Interviewer: The target is NADH dehydrogenase from Thermotogae: MSKVKVEICVGTTCHIMGSYALVDTLESLPSWIKEKIDYKLSPCFDVCHGHMKPPIVKVEGQYYENMTPDDLKRVIMEILERGDKI

The starting nanobody, numbered sequentially like the target, is: EVQLLESGGGEVQPGGSLRLSCAASGFTFSDYFMHWYRQAPGKQREWVSTINREGDTLYAESVKGRFTISRDNAKNTLYLQMSSLRAEDTAVYYCARTDTERRGSRVWGQGTLVTVKP

The two are predicted to dock like this:
């Protein structure tokens, strides 16, 4: 598995709650991280209703709620770090 | 046993600079990503910066351009050069490594206090 898969919800609720700051974050990442990421924008996920707090991001199949730019960076780093563990 | 010992904290005026160090022992330092976190009074511990094995770096938005993380693998030491310090940077700063025995956890140092006073 050569790239970390990231999907950012850009549905109306997530947009209002700041999903485009997350997009800006991914676009601004240093190249050493950015080349290891494959991201796309997604319409509202099924989990966006009621029990998860927007904005919502799916990383390697796992949903994350209430995401900030620094949370996204941290999650990506944790996944990259796990891929390097002995 | 894995040990991380931070030092270099102290009081500084706004706009000032400090250099934090983290002495590491009990593991092959060069094999690990290393991190800085901080915890301000009454707040949750927050991620500050990460450096990978090759020396590539990533920063939280609030410190980008003001803080520089670096490592010296020959000395088993992690550094954080802080400049343009603000009152908001007041916190206990922690050195961290991944905890290989407990997934999703970090191995933490004791912390070093940085106080930025007006």
């Amino acid at each position: 598995m050569s790239k970390v898969k990231v999907e950012i919800c850009v549905g109306t609720t997530c947009h209002i709650m700041g999903s485009y700051a997350l997009v800006d974050t991914l676009e601004s990442l240093p190249s050493w991280i950015k080349e290891k990421i494959d991201y796309k924008l997604s319409p509202c996920f099924d989990v966006c209703h009621g029990h998860m707090k927007p904005p919502i991001v799916k990383v390697e199949g796992q949903y994350y709620e209430n995401m900030t730019p620094d949370d996204l960076k941290r999650v990506i780093m944790e996944i990259l770090e796990r891929g390097d563990k002995i | 046993e894995v040990q991380l010992l931070e030092s270099g904290g102290g009081e500084v005026q706004p706009g000032g600079s400090l250099r934090l160090s983290c002495a590491a022992s009990g593991f092959t330092f060069s094999d690990y990503f290393m991190h800085w976190y901080r915890q301000a009074p009454g707040k949750q511990r927050e991620w500050v910066s990460t450096i990978n094995r090759e020396g590539d770096t990533l920063y939280a938005e609030s410190v980008k351009g003001r803080f520089t993380i670096s490592r010296d693998n020959a000395k088993n030491t992690l550094y954080l050069q802080m400049s343009s310090l603000r009152a908001e940077d007041t916190a206990v700063y922690y050195c961290a490594r991944t905890d290989t025995e407990r997934r999703g956890s970090r191995v933490w140092g004791q912390g070093t206090l940085v106080t930025v006073k007006p």

Designer: All structures and outcomes here are computed predictions, not measurements, and real binding may differ.

Interviewer: Is R106H, in the binder's CDR3, harmful or helpful to the complex?

Designer: Neither; it is predicted to be roughly neutral. Arg106 forms a salt bridge with target Glu81, while the shorter histidine only grazes target Glu78. Binder Arg103 gains contact with target Arg82. The bridge seems dispensable, and the starting design remains the parent, our best so far.

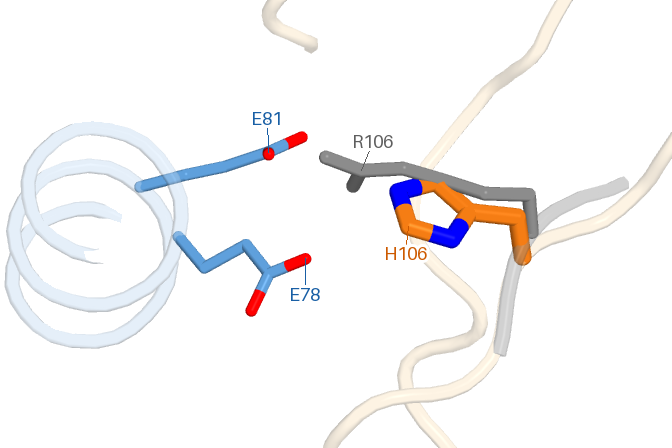
R106H beside target Glu78 and Glu81, with the old side chain gray, the new one orange and target residues blue. Each close-up shows one of several predicted models, with close polar atoms joined by dashes; the description keeps to bonds found in a majority of the models.

Interviewer: How would D31F, in CDR1, change the interaction?

Designer: It likely wouldn't change predicted binding. Aspartate and phenylalanine both rest against target Ile86, so the hydrophobic ring brings no evident benefit.

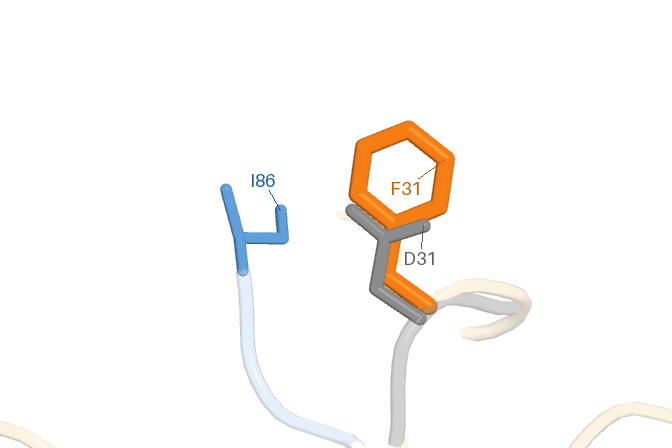
D31F beside target Ile86.

Interviewer: Does the D56N/T98R variant, altered in CDR2 and CDR3, lose affinity?

Designer: No, it gains predicted affinity and becomes the parent. Binder position 56 sheds its charge and stays against target Trp32. Arg98 lies against target Glu81 without threonine's hydrogen bond, and binder Arg53 loses its hydrogen bond to the backbone of target Asp84. A more positive binder may suit this acidic stretch, but neither swap can be credited alone.

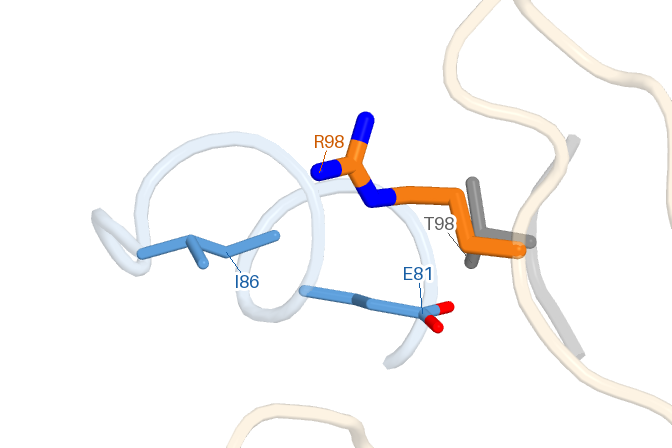
T98R with target Glu81 and Ile86.

Interviewer: What's the binding verdict on R53K/N56V, both in CDR2?

Designer: Unfavorable: much weaker predicted binding. Lys53 keeps the salt bridge to target Asp84, and Val56 still meets target Trp32, but binder Thr57 loses its backbone hydrogen bond to that tryptophan. The loop may shift, through either swap or both.

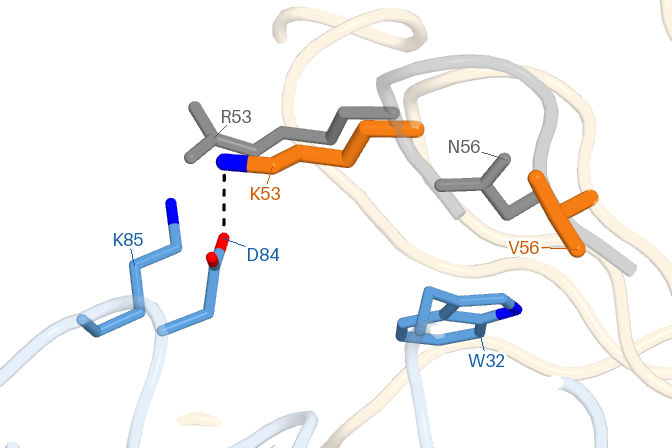
R53K/N56V with target Trp32, Asp84 and Lys85.

Interviewer: Is T57I/R98Y deleterious to binding?

Designer: Yes, it is predicted to be deleterious. Ile57 loses the backbone hydrogen bond to target Trp32 and only brushes that residue and Pro30. Tyr98 touches target Glu81 and Arg82 and adds a backbone hydrogen bond to Glu81, but lacks arginine's charge. Either loss could matter.

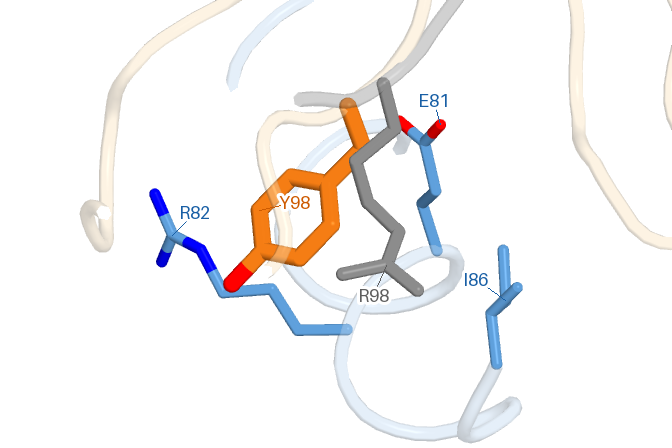
R98Y with target Glu81, Arg82 and Ile86.

Interviewer: Does L58M, in CDR2, help or harm the complex?

Designer: It harms the modelled complex. Leu58 nestles among target Pro30, Ile33, Lys73 and Met77, and methionine misses Pro30. Binder Arg106 also loses a salt bridge to target Glu78. Branched leucine may fit this largely hydrophobic patch better than a flexible, linear chain.

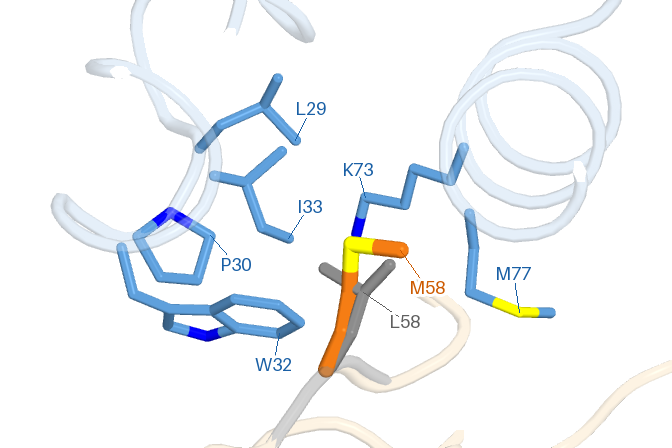
L58M with target Pro30, Ile33, Lys73 and Met77.

Interviewer: How would N52Y, in the same loop, affect the interaction?

Designer: It is expected to weaken it greatly. Asn52 touches target Trp32. Tyrosine also reaches target Leu80, but the backbone hydrogen bond from binder Thr57 to that tryptophan disappears. The bulky ring probably pushes the loop out of place.

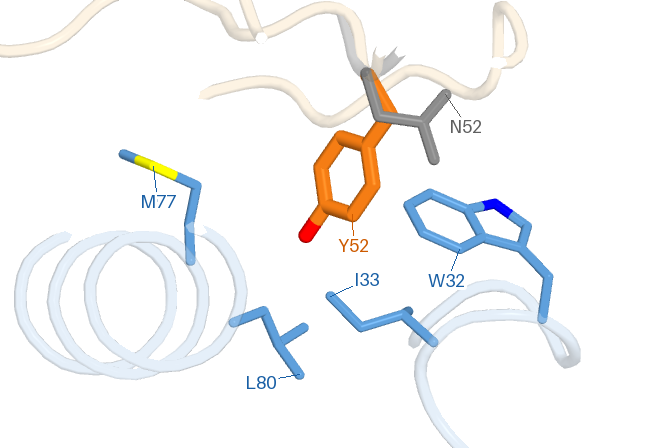
N52Y with target Trp32, Ile33, Met77 and Leu80.

Interviewer: Does Y32F, in the binder's CDR1, cost affinity?

Designer: No, predicted affinity is preserved. Either ring leans on target Ile86, suggesting that the hydroxyl contributes little. The parent stays.

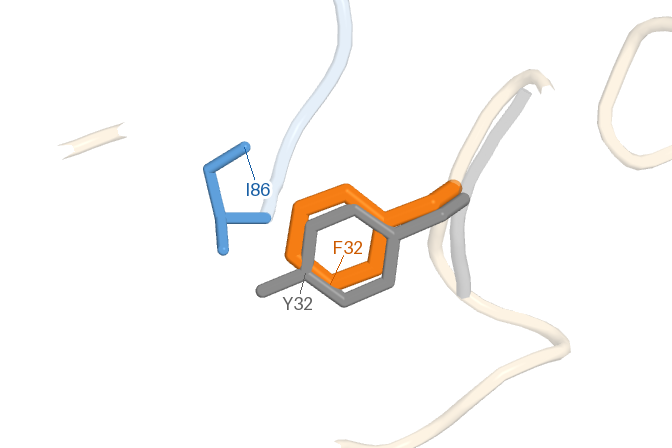
Y32F beside target Ile86.

Interviewer: What's the verdict on R106Y?

Designer: Indifferent: no real change in computed binding. The parent's Arg106 forms salt bridges with target Glu78 and Glu81, which tyrosine hardly reaches. As in the first round, such pairing seems expendable, perhaps because water competes for the charges.

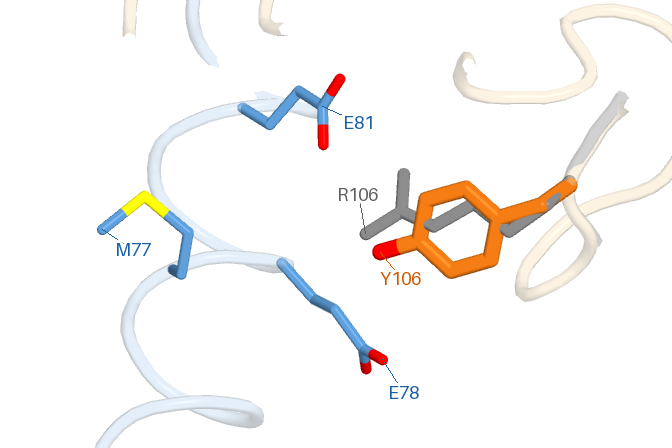
R106Y with target Met77, Glu78 and Glu81.

Interviewer: Is H35Y/L58M deleterious?

Designer: Yes, predicted binding is weaker. In CDR1, Tyr35 keeps histidine's hydrogen bond to target Glu81 but loses contact with Met77. Met58 again misses target Pro30, and binder Thr57 loses its backbone hydrogen bond. Since L58M is unfavorable alone, the tyrosine's share is unclear.

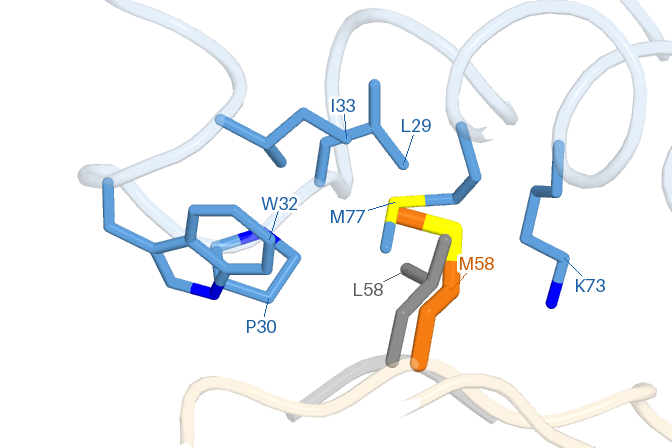
L58M with target Leu29, Pro30, Ile33, Lys73 and Met77.

Interviewer: Is F33W, in CDR1, harmful or helpful?

Designer: Helpful, by prediction, and it joins the parent. Phe33 touches target Glu81 and Asp84. Tryptophan keeps both, extends to target Trp32, Met77 and Leu80, and hydrogen-bonds to Asp84. Its larger ring plausibly covers more hydrophobic surface while offering a donor that phenylalanine lacks. The gain comes even though binder Arg106 loses its bridge to target Glu78.

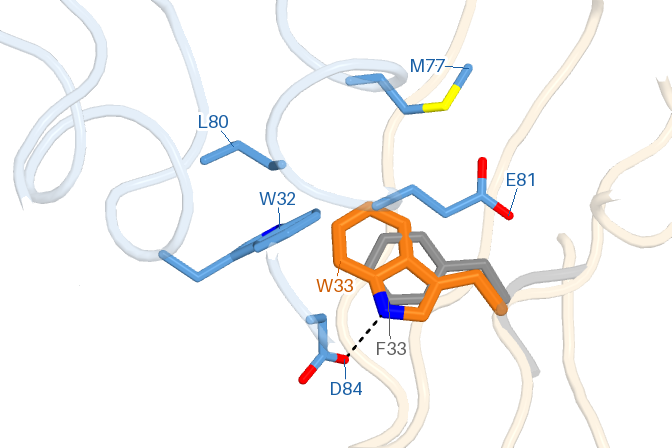
F33W with target Trp32, Met77, Leu80, Glu81 and Asp84.

Interviewer: How would N52T change the interaction?

Designer: Little change is expected. Threonine meets target Trp32 as asparagine does. Set against the tyrosine result, this suggests that staying small matters here.

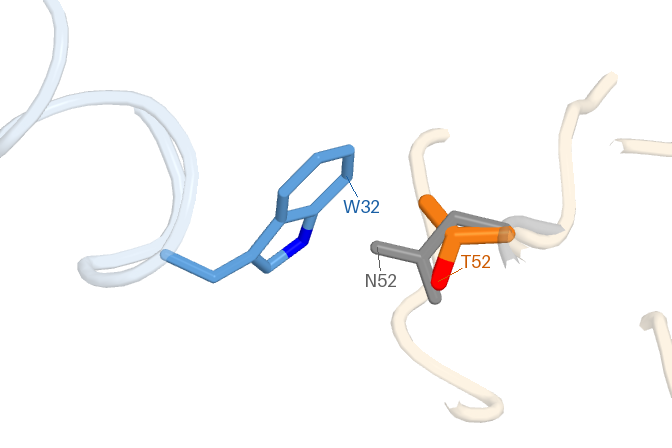
N52T beside target Trp32.

Interviewer: Does the E54D/R103P variant lose affinity?

Designer: No, modelled affinity holds. Binder Glu54 in CDR2 sits near target Asp84, and binder Arg103 in CDR3 near target Arg82, both like-charge pairs. Neither replacement makes a lasting contact. Removing the pairs brings no clear gain, so any repulsion may be mild.

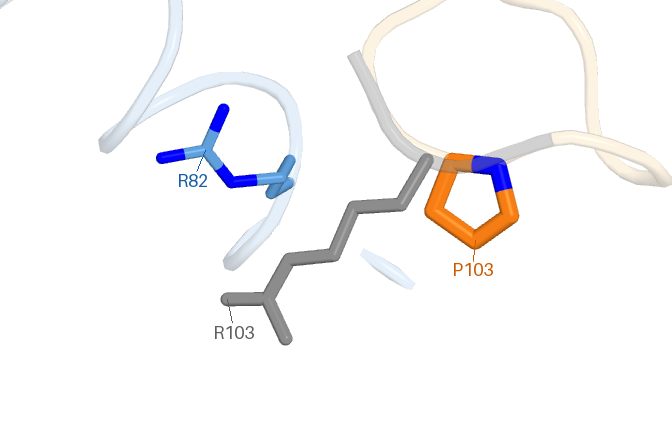
R103P beside target Arg82.

Interviewer: What's the binding verdict on L58W?

Designer: Unfavorable: far weaker predicted binding. Tryptophan gives up leucine's contact with target Pro30 while adding target Leu29, Trp32 and Ile76. Touching more residues need not mean fitting better, and the ring may be too large for this patch.

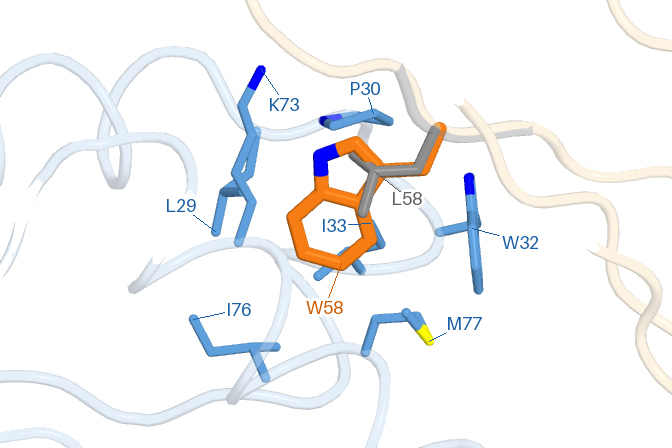
L58W with target Leu29, Pro30, Trp32, Ile33, Lys73, Ile76 and Met77.

Interviewer: Is L58N/R98L deleterious to binding?

Designer: Yes, severely so in the prediction. Asn58 loses target Lys73, while Leu98 touches target Glu81 and Lys85 but carries no charge. Binder His35 and framework Trp47 both lose contact with target Met77. A polar amide in leucine's hydrophobic patch is a plausible cause, though this round cannot separate the swaps.

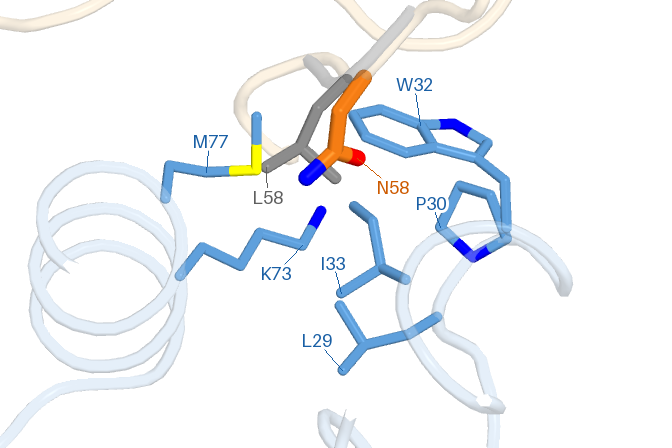
L58N with target Pro30, Ile33, Lys73 and Met77.

Interviewer: Would W33K help or harm the complex?

Designer: It is predicted to harm it greatly. Lysine forms a salt bridge with target Asp84, but binder Arg53 loses its own bridge there. The ring's contacts with target Trp32 and Leu80 vanish, and binder His35 and Trp47 come away from target Met77. A charge pair apparently cannot replace broad aromatic packing.

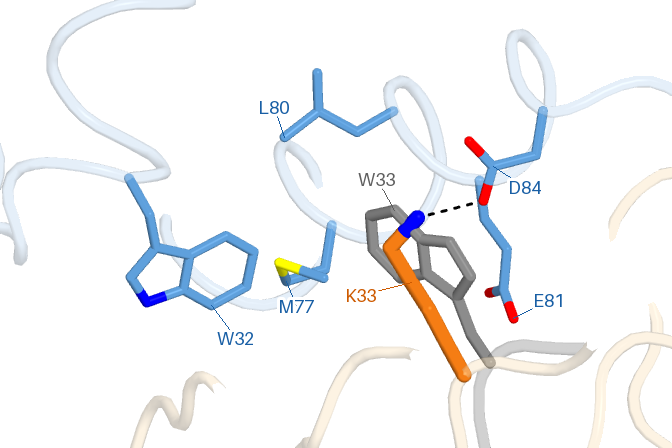
W33K with target Trp32, Met77, Leu80, Glu81 and Asp84.

Interviewer: What would N56G do to the interaction?

Designer: Probably nothing much, according to the prediction. Asn56 lies against target Trp32 and glycine scarcely touches it, so the asparagine side chain appears to contribute little.

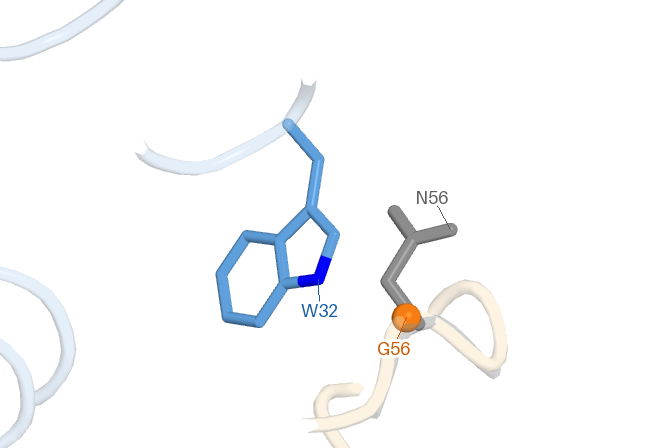
N56G beside target Trp32.

Interviewer: Does the R53K/T57V variant lose affinity?

Designer: No, computed affinity is preserved. Lys53 keeps the salt bridge to target Asp84 and trades contact with target Ile86 for a hydrogen bond to the backbone of Lys85. Val57 retains the backbone hydrogen bond to target Trp32. This hints that valine is the problem in R53K/N56V, although the parents differ.

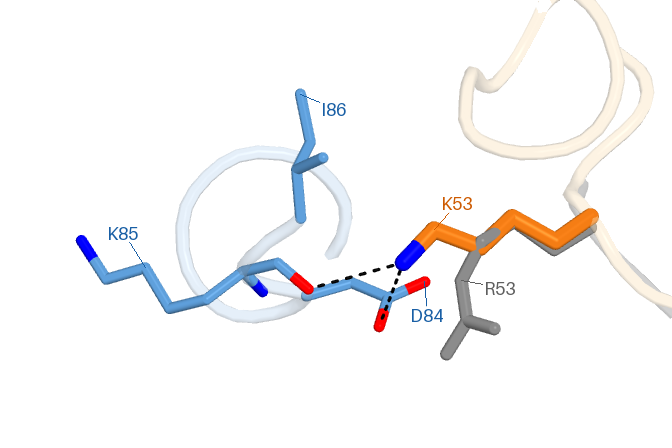
R53K with target Asp84, Lys85 and Ile86.

Interviewer: What's the verdict on R103H?

Designer: Indifferent: no real change in predicted binding. Histidine rests against target Arg82, replacing arginine's like-charge approach. Again, easing that repulsion seems to offer little, and the parent stays.

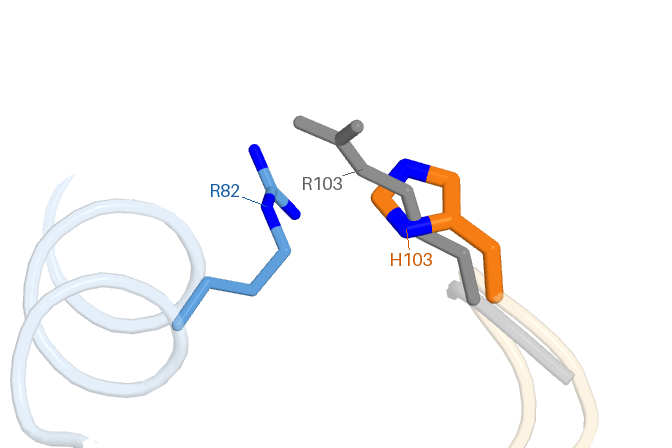
R103H beside target Arg82.

Interviewer: Which design comes out best overall?

Designer: The one carrying F33W/D56N/T98R. It is predicted to bind far better than the start, with a confidently modelled interface: EVQLLESGGGEVQPGGSLRLSCAASGFTFSDYWMHWYRQAPGKQREWVSTINREGNTLYAESVKGRFTISRDNAKNTLYLQMSSLRAEDTAVYYCARRDTERRGSRVWGQGTLVTVKP

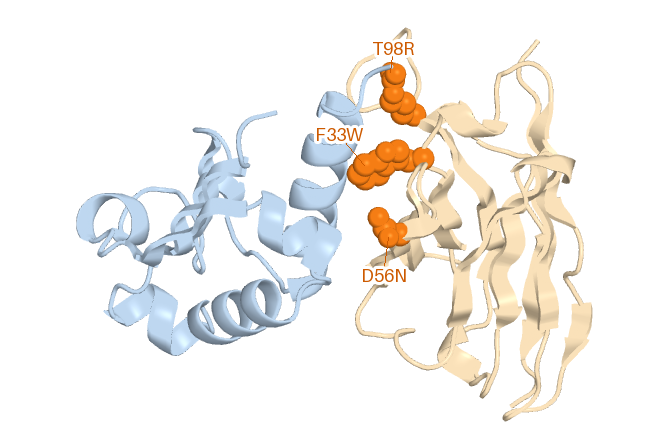
The whole final complex, with the target pale blue, the binder pale orange and the side chains changed by F33W/D56N/T98R as orange spheres.

Interviewer: What does this target want from a binder?

Designer: The predictions favor well-fitted packing around target Met77, carried by binder positions 33 and 58. At 33 they favor tryptophan, which spans target Trp32, Met77 and Leu80 and hydrogen-bonds to Asp84. At 58 they favor leucine over methionine or tryptophan. Binder His35, Trp47 and Thr50 also surround that target methionine, though none is varied alone.

Near target Trp32, they favor a small residue at binder position 52 and a loop that keeps the backbone hydrogen bond from position 57. Facing target Glu81 and Asp84, positive residues at binder positions 98 and 53 appear suitable, although that evidence comes only from paired swaps. The swaps at binder positions 31, 32, 54, 103 and 106 make little difference.

The predictions argue against bulky rings at binder positions 52 and 58 and lysine at 33, and less certainly against asparagine at 58 and valine at 56.